# Reading a nanobody interface with RsfS

The target is ribosomal silencing factor RsfS from a Caldisericota bacterium.

Target sequence: MEKDYKKLVRIAARNLYNKQAENVFIYDVRNVSPFFDWVLVATGKNETHLRALLESLVEEMEKNFLSPHHIEGEEGKRWVVIDYKGFVVHIFLPEVRRYYEFDRIFEGMKKLRFVYRK

Starting nanobody: DVQLQESGGGLVQAGGSLRLSCAASGSILSAFIIGWWRQAPGKEREFVARIRGGTDTYLADSVKGRFTISIDSAENTLALQMNRLKPEDTAVYYCFAMSYFMYWGQGTQVTVSS

A model of the two together, with the target as the first chain:
């Protein structure tokens, strides 16, 4: 069965946002990536918060029958990448996200909204 | 599986030119985004340039007009042509690629003497 990754990445983003992650964005990369449709980026305030965000995200996605295919950087607690096949999640510490200028990679790309707007 | 290897670094006098190359195991042309970062001693890593979707180029303001980024499809390499080099361009230059994950090379030293 084919998974609805647009719906799932929005669930992931809302989970991170509700757990107080900062600068939560979903970048639409369908036009430039043959491997995945979405890149979800978020910032944890510190190492403890980043670990809590990771735990909460994995638990939430399990409730939606989606387990990580791979997790990179878990032991470092500074930059974690979670591969969900149809989308990839990046969780950074604030200084790490600034250091790599990660969001500049996605300059000009559309963002997918995940918070209801009026 | 992408492995990145930078080459072409070295010592050059101010005003000179240098061309960096990044070879990839696998297909660098299928990478979603590919580019260059640099890090000078004691400073934060600085974005230099990237290509997105094989054709959409972007360069940092500090290097616009002096540097050119390109893909050599025949050699499956990413290139950074650096002209009118300044001492402040001295840094370790890192190639990066993004497909499913982000991949980084080990870096190549560029030293610009006055």
């Amino acid at each position: 069965m084919e998974k609805d990754y647009k719906k799932l990445v929005r669930i992931a983003a809302r989970n991170l946002y509700n757990k107080q992650a900062e600068n939560v964005f979903i970048y639409d990369v369908r036009n430039v990536s043959p491997f995945f449709d979405w890149v979800l980026v978020a910032t944890g305030k510190n190492e403890t918060h980043l670990r809590a965000l990771l735990e909460s995200l994995v638990e939430e996605m399990e409730k939606n029958f989606l387990s990580p295919h791979h997790i990179e950087g878990e032991e470092g607690k500074r930059w974690v990448v979670i591969d969900y096949k149809g989308f990839v999640v990046h969780i950074f510490l604030p200084e790490v996200r600034r250091y790599y200028e990660f969001d500049r990679i996605f300059e000009g790309m559309k963002k997918l909204r995940f918070v209801y707007r009026k | 599986d992408v492995q990145l290897q930078e080459s072409g670094g070295g010592l050059v006098q101010a005003g000179g030119s240098l061309r960096l190359s990044c070879a990839a195991s696998g297909s660098i042309l299928s990478a979603f985004i590919i580019g260059w970062w640099r890090q000078a001693p004691g400073k934060e890593r600085e974005f230099v340039a990237r290509i997105r979707g094989g054709t959409d180029t972007y360069l940092a303001d500090s290097v616009k007009g002096r540097f050119t980024i390109s893909i050599d499809s025949a050699e499956n390499t990413l290139a950074l042509q650096m002209n009118r080099l300044k001492p402040e361009d001295t840094a370790v230059y890192y190639c990066f690629a993004m497909s499913y994950f982000m991949y980084w090379g080990q870096g190549t030293q560029v030293t610009v003497s006055s």

The target site combines a helical region (Y99, Y100, F102, R104, I105, F106), strands (V39, H70, E72, W79, V81, V88, H90) and loops (V29, V32 to F36, E101, E107, M109). Numbering runs sequentially along each chain, without an antibody scheme, and mutations always refer to the binder.

All structures and binding effects described here are computed predictions, not experimental measurements. Each mutant is built on the best design so far, the incumbent, and compared with it. The starting nanobody cannot be placed reliably on RsfS, so what its residues touch is unknown.

## 1. S30D/M98Y

This mutant puts an acid in CDR1 and an aromatic ring in CDR3. It ranks about level with the start, which remains the incumbent. With no dependable pose, neither new side chain can be assigned a partner.

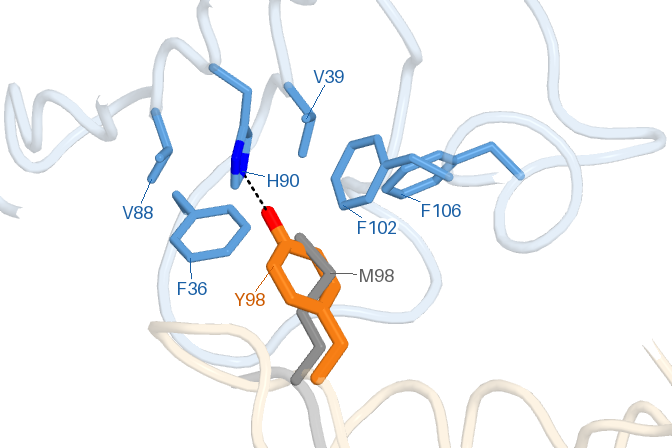
M98Y near target H90, F102 and F106, with the old side chain gray, the new one orange and target residues blue. Throughout, dashed lines are the polar contacts of just the one model drawn; a bond that most other predictions lack is treated as absent in the text.

## 2. S30G/F32A/F96P/Y100R

Two CDR1 side chains shrink, while two CDR3 aromatics become proline and arginine. The mutant ranks lower, and its placement is uncertain. Losing three rings may remove useful packing surface, and glycine and proline could also disturb the backbone.

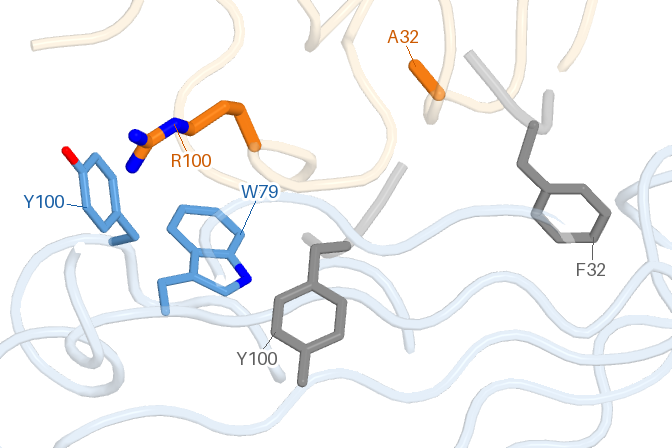
Y100R and F32A with target W79 and Y100, the old binder overlaid on the new pose.

## 3. I33L/Y58R/F96E

A conservative CDR1 swap accompanies two aromatic-to-charged mutations in CDR2 and CDR3. The modelled interaction gets weaker. Charges are costly to bury without partners, but no reliable contacts show whether that applies here.

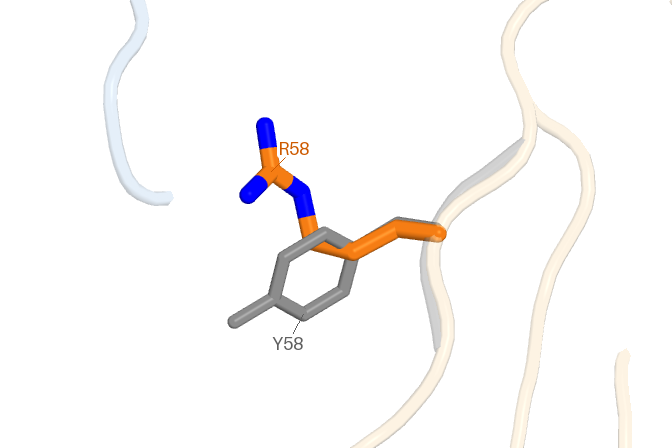
Y58R with the old binder overlaid on the new pose and no target residue near enough to draw.

## 4. F32N/S99Y

CDR1 trades a ring for a small amide, and CDR3 gains a tyrosine. This pair is predicted to bind worse. The pose stays unresolved, and either mutation could be responsible.

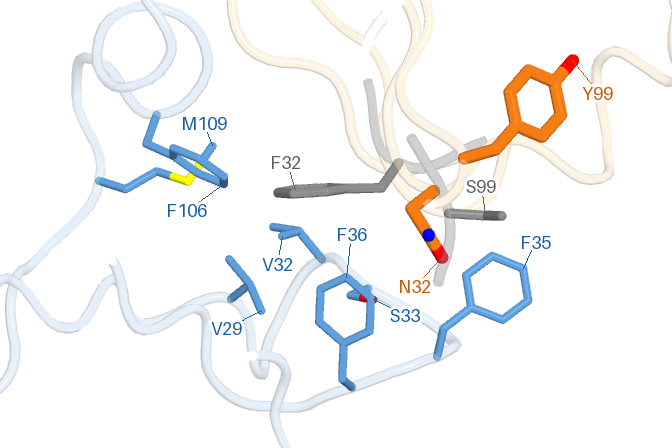
F32N and S99Y near target V29, V32, F35 and F36.

## 5. S30F/F32E/R50N/Y100W

CDR1 gains a ring at position 30 and exchanges another for an acid, CDR2 loses a positive charge, and a CDR3 aromatic grows. By the model, binding becomes less likely. No trustworthy geometry is available to explain why.

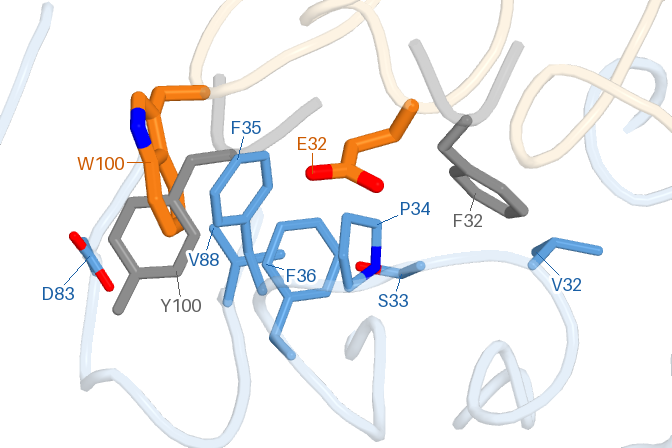
Y100W and F32E near target V32, P34, F36 and D83.

## 6. R50W/R52I/Y58K/Y100K

Both CDR2 arginines turn hydrophobic, while tyrosines in CDR2 and CDR3 become lysines. The result ranks below the incumbent and has no settled pose. This redistribution of charge and nonpolar surface may suit the target poorly.

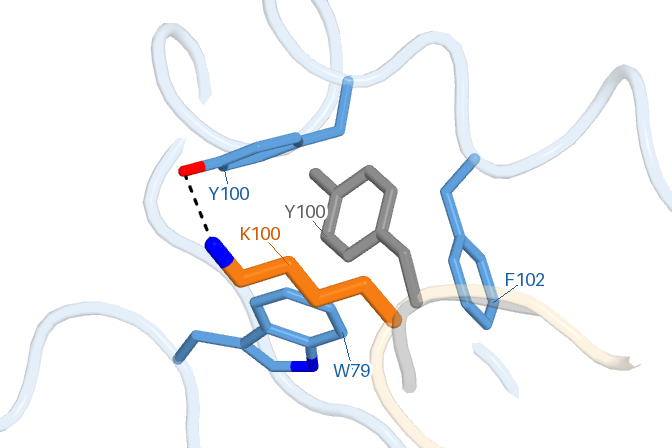
Y100K with target W79, Y100 and F102, the old binder superimposed on the new pose.

## 7. F32Y/I33Y/S99T

Neighbouring CDR1 residues become tyrosines, and a CDR3 serine gains a methyl group. Predicted binding worsens. Added bulk is a possible cause, though the placement is too uncertain to identify a clash.

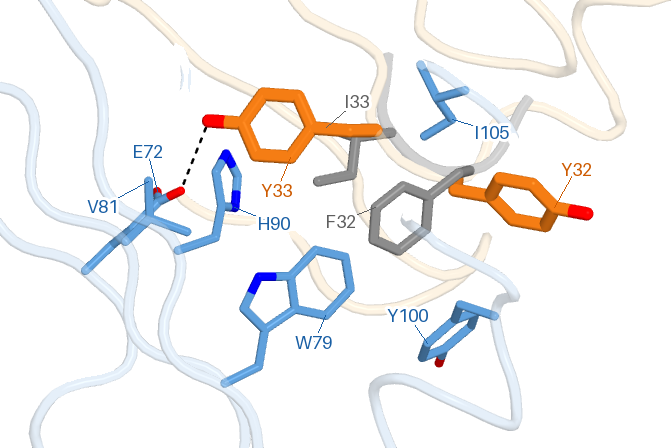
F32Y and I33Y with target E72, W79 and H90, the old binder overlaid on the new pose.

## 8. S30Y/I33R/R50F/Y58R

CDR1 and CDR2 each receive an aromatic residue and an arginine. The modelled interaction weakens, without dependable contacts to account for it. Three different replacements of binder R50 have now accompanied losses, always alongside other mutations.

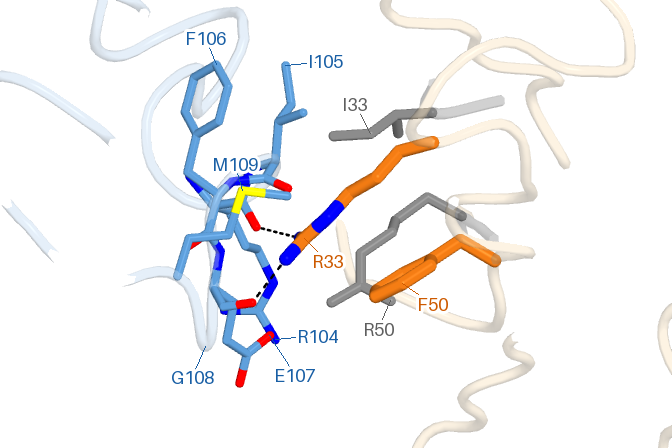
I33R and R50F beside target R104 through M109.

## 9. F32W/R50K/Y58F/M98Q

Three mutations in CDR1 and CDR2 keep their chemical class, while the CDR3 methionine becomes a polar amide. The mutant is less likely to bind, by the model, and its orientation is unresolved. Altered shapes or the added polarity could be at fault.

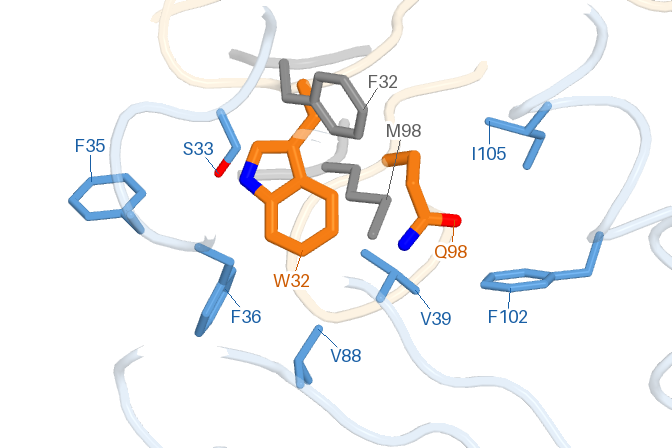
F32W and M98Q near target F35, F36, F102 and I105.

## 10. F101L/M102L

Two adjacent hydrophobic CDR3 residues become leucines. The ranking is essentially unchanged, so the start stays as incumbent. Since neither design docks convincingly, this says little about what these positions need at an interface.

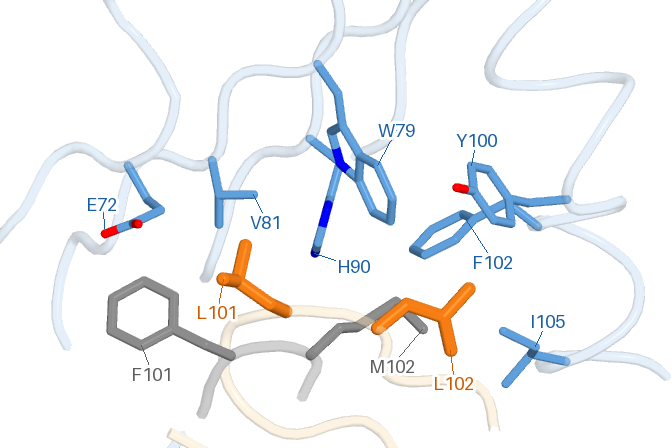
M102L and F101L near target E72, W79, F102 and I105.

## 11. F32A/R52D/Y58A/S99D

Rings in CDR1 and CDR2 are cut back to alanine, and aspartates enter CDR2 and CDR3. This combination is predicted to bind worse. Without a reliable pose, lost packing cannot be distinguished from an unfavorable shift in charge.

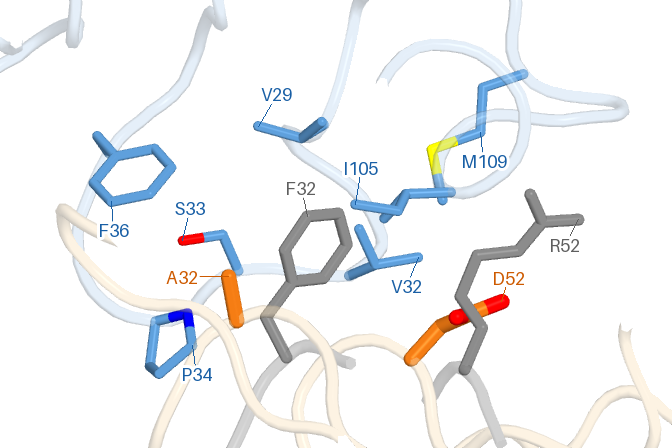
F32A and R52D near target V32, F36, I105 and M109.

## 12. G53S/G54D/M98Y/F101R

Two CDR2 glycines acquire polar side chains, and CDR3 receives a tyrosine and an arginine. The mutant ranks higher and becomes the incumbent, carrying all four mutations forward.

A credible pose now emerges. Binder Y98 packs against target H90, F102, I105 and F106 and hydrogen-bonds to that histidine. Tyrosine plausibly suits this patch because its ring meets nonpolar walls while its hydroxyl can serve a polar partner. Binder R101 forms a salt bridge with target E72, which phenylalanine could not do.

Binder S53 and D54 make no consistent target contact, but may restrict the loop's flexibility. No single mutation earns the credit, and M98Y brought no gain when paired with S30D in mutant 1.

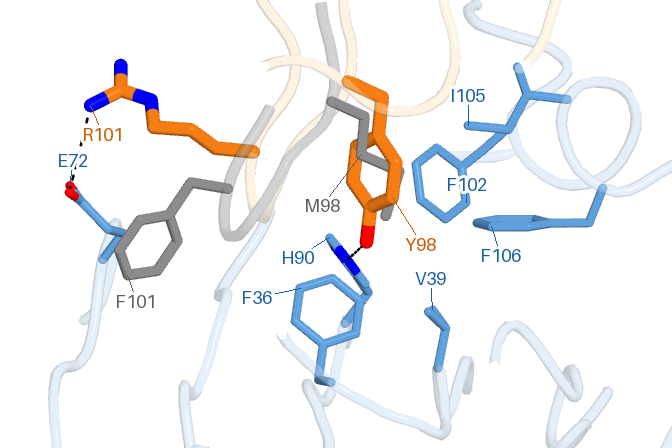
M98Y and F101R with target E72, H90, F102, I105 and F106.

## 13. S30D/T55G

In the incumbent, CDR1 residue S30 only grazes target F35, and CDR2 residue T55 has no regular partner on RsfS. With aspartate and glycine in their places, the modelled interaction gets much stronger. Both mutations are kept.

Binder D30 still just brushes target F35, and G55 makes no lasting contact, so their own contacts do not explain the gain. Elsewhere, binder R50 now rests against target I105, and binder D54 against target V32. Glycine may let CDR2 settle closer, although a contribution from the new charge cannot be excluded.

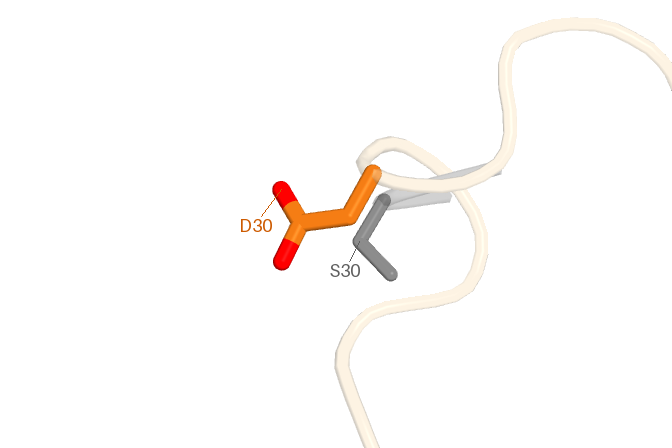
S30D, with no target residue close enough to be shown.

## 14. F32A/D54S/Y100Q

Binder F32 lies across target V29, V32, S33, P34 and F36, while binder D54 touches target V32. In CDR3, Y100 contacts target F36 and E72 and hydrogen-bonds to the latter. Replacing all three with smaller residues ranks far lower, and the incumbent stands.

Binder A32 reaches only target S33, binder Q100 keeps only target F36, and binder S54 has no steady partner. Binder R50 also loses its packing against target I105. New contacts appear from binder Q39 and E44 to target Y99, and from binder R52 to the backbone of target E107, but apparently fail to compensate. The likely cause is simultaneous loss of packing in all three CDRs.

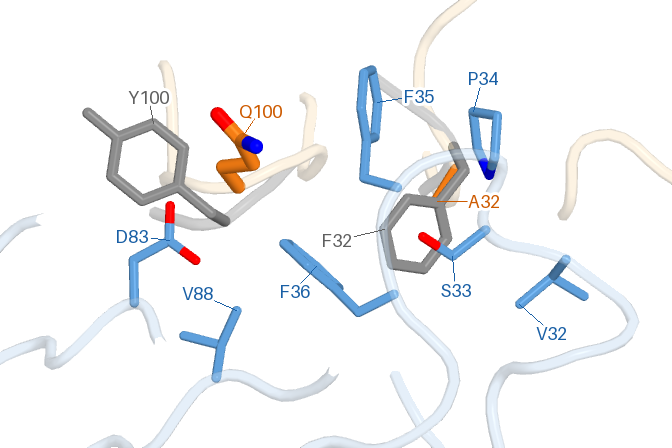
Y100Q and F32A near target V32, S33, P34 and F36.

## 15. I33L/R52S/Y58V

In CDR1, I33 sits against target I105, F106 and M109. In CDR2, R52 touches target V32 and M109, while Y58 contacts target R104 and E107 and hydrogen-bonds to that arginine. The triple mutant is predicted to bind better and takes over as incumbent.

Binder L33 keeps the same partners, binder S52 merely skims target V32, and binder V58 retains only target E107. These reduced contacts do not explain the improvement. Leucine may fit better, or smaller CDR2 side chains may ease crowding. I33L also appeared in lower-ranked mutant 3, a reminder that an outcome belongs to the whole combination.

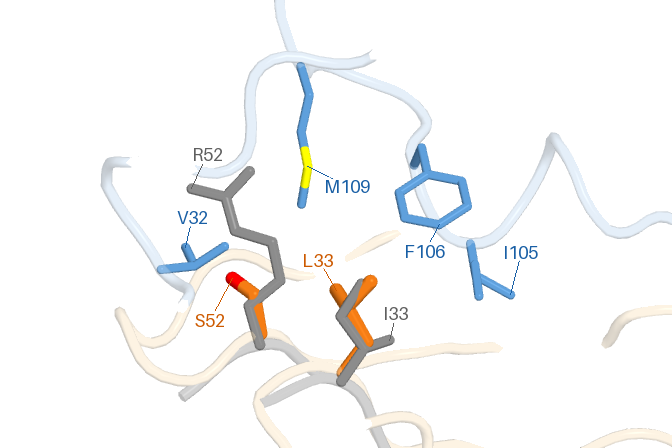
I33L and R52S with target V32, I105, F106 and M109.

## 16. L29D/F32P/S99L

In CDR1, L29 has no consistent target contact, whereas F32 covers target V29, V32, S33, P34 and F36. CDR3 residue S99 lightly touches target F36. The mutant ranks about the same, and its mutations are not retained.

Binder D29 finds no partner, and P32 keeps only target V32 and S33. However, binder L99 meets target F35, and binder Y98 adds target F36 and V39. Binder Y100 leaves target E72, giving up its hydrogen bond, and touches target D83. New CDR3 packing may offset the losses, which suggests that neither the ring at binder position 32 nor that hydrogen bond is indispensable.

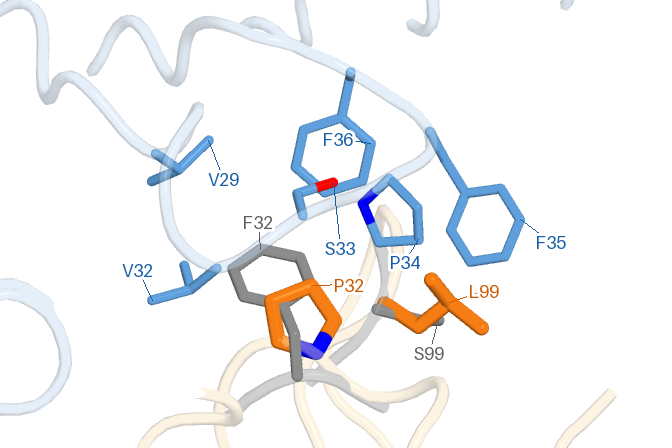
F32P and S99L beside target V29 and V32 through F36.

## What the target wants from a binder

The best design is mutant 15, which ranks far higher than the start and has a confidently predicted interface. It carries S30D/I33L/R52S/G53S/G54D/T55G/Y58V/M98Y/F101R.

Final sequence: DVQLQESGGGLVQAGGSLRLSCAASGSILDAFLIGWWRQAPGKEREFVARISSDGDTVLADSVKGRFTISIDSAENTLALQMNRLKPEDTAVYYCFAYSYRMYWGQGTQVTVSS

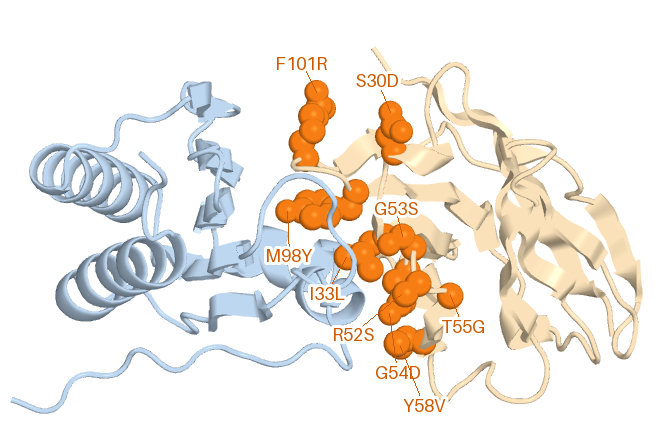
The whole final complex, with the target pale blue, the binder pale orange and side chains that differ from the start as orange spheres.

The predictions favor hydrophobic coverage of the target's helical region and nearby strands. Binder Y98 lies against target F102, I105 and F106 while hydrogen-bonding to target H90, and binder L33, F96 and M102 also converge on target I105. The framework extends this surface: binder W37 and W104 meet target Y100, binder R45 meets target Y99, and binder F47 meets target E101 and R104.

Around this core, the favored design places binder F32 and Y100 against target F36 and a positive charge, binder R101, opposite target E72. Binder R50 hydrogen-bonds to the backbone of target I105 and E107, and binder S53 to that of target V32. Small CDR2 residues at positions 52 to 55, with valine at 58, are favored as a set.

The predictions argue against replacing binder R50, F96 or Y100, since every mutant that does so ranks lower, although none isolates the effect. They also discourage stripping aromatic packing from the target's V29 to F36 loop region unless other side chains make up the lost coverage.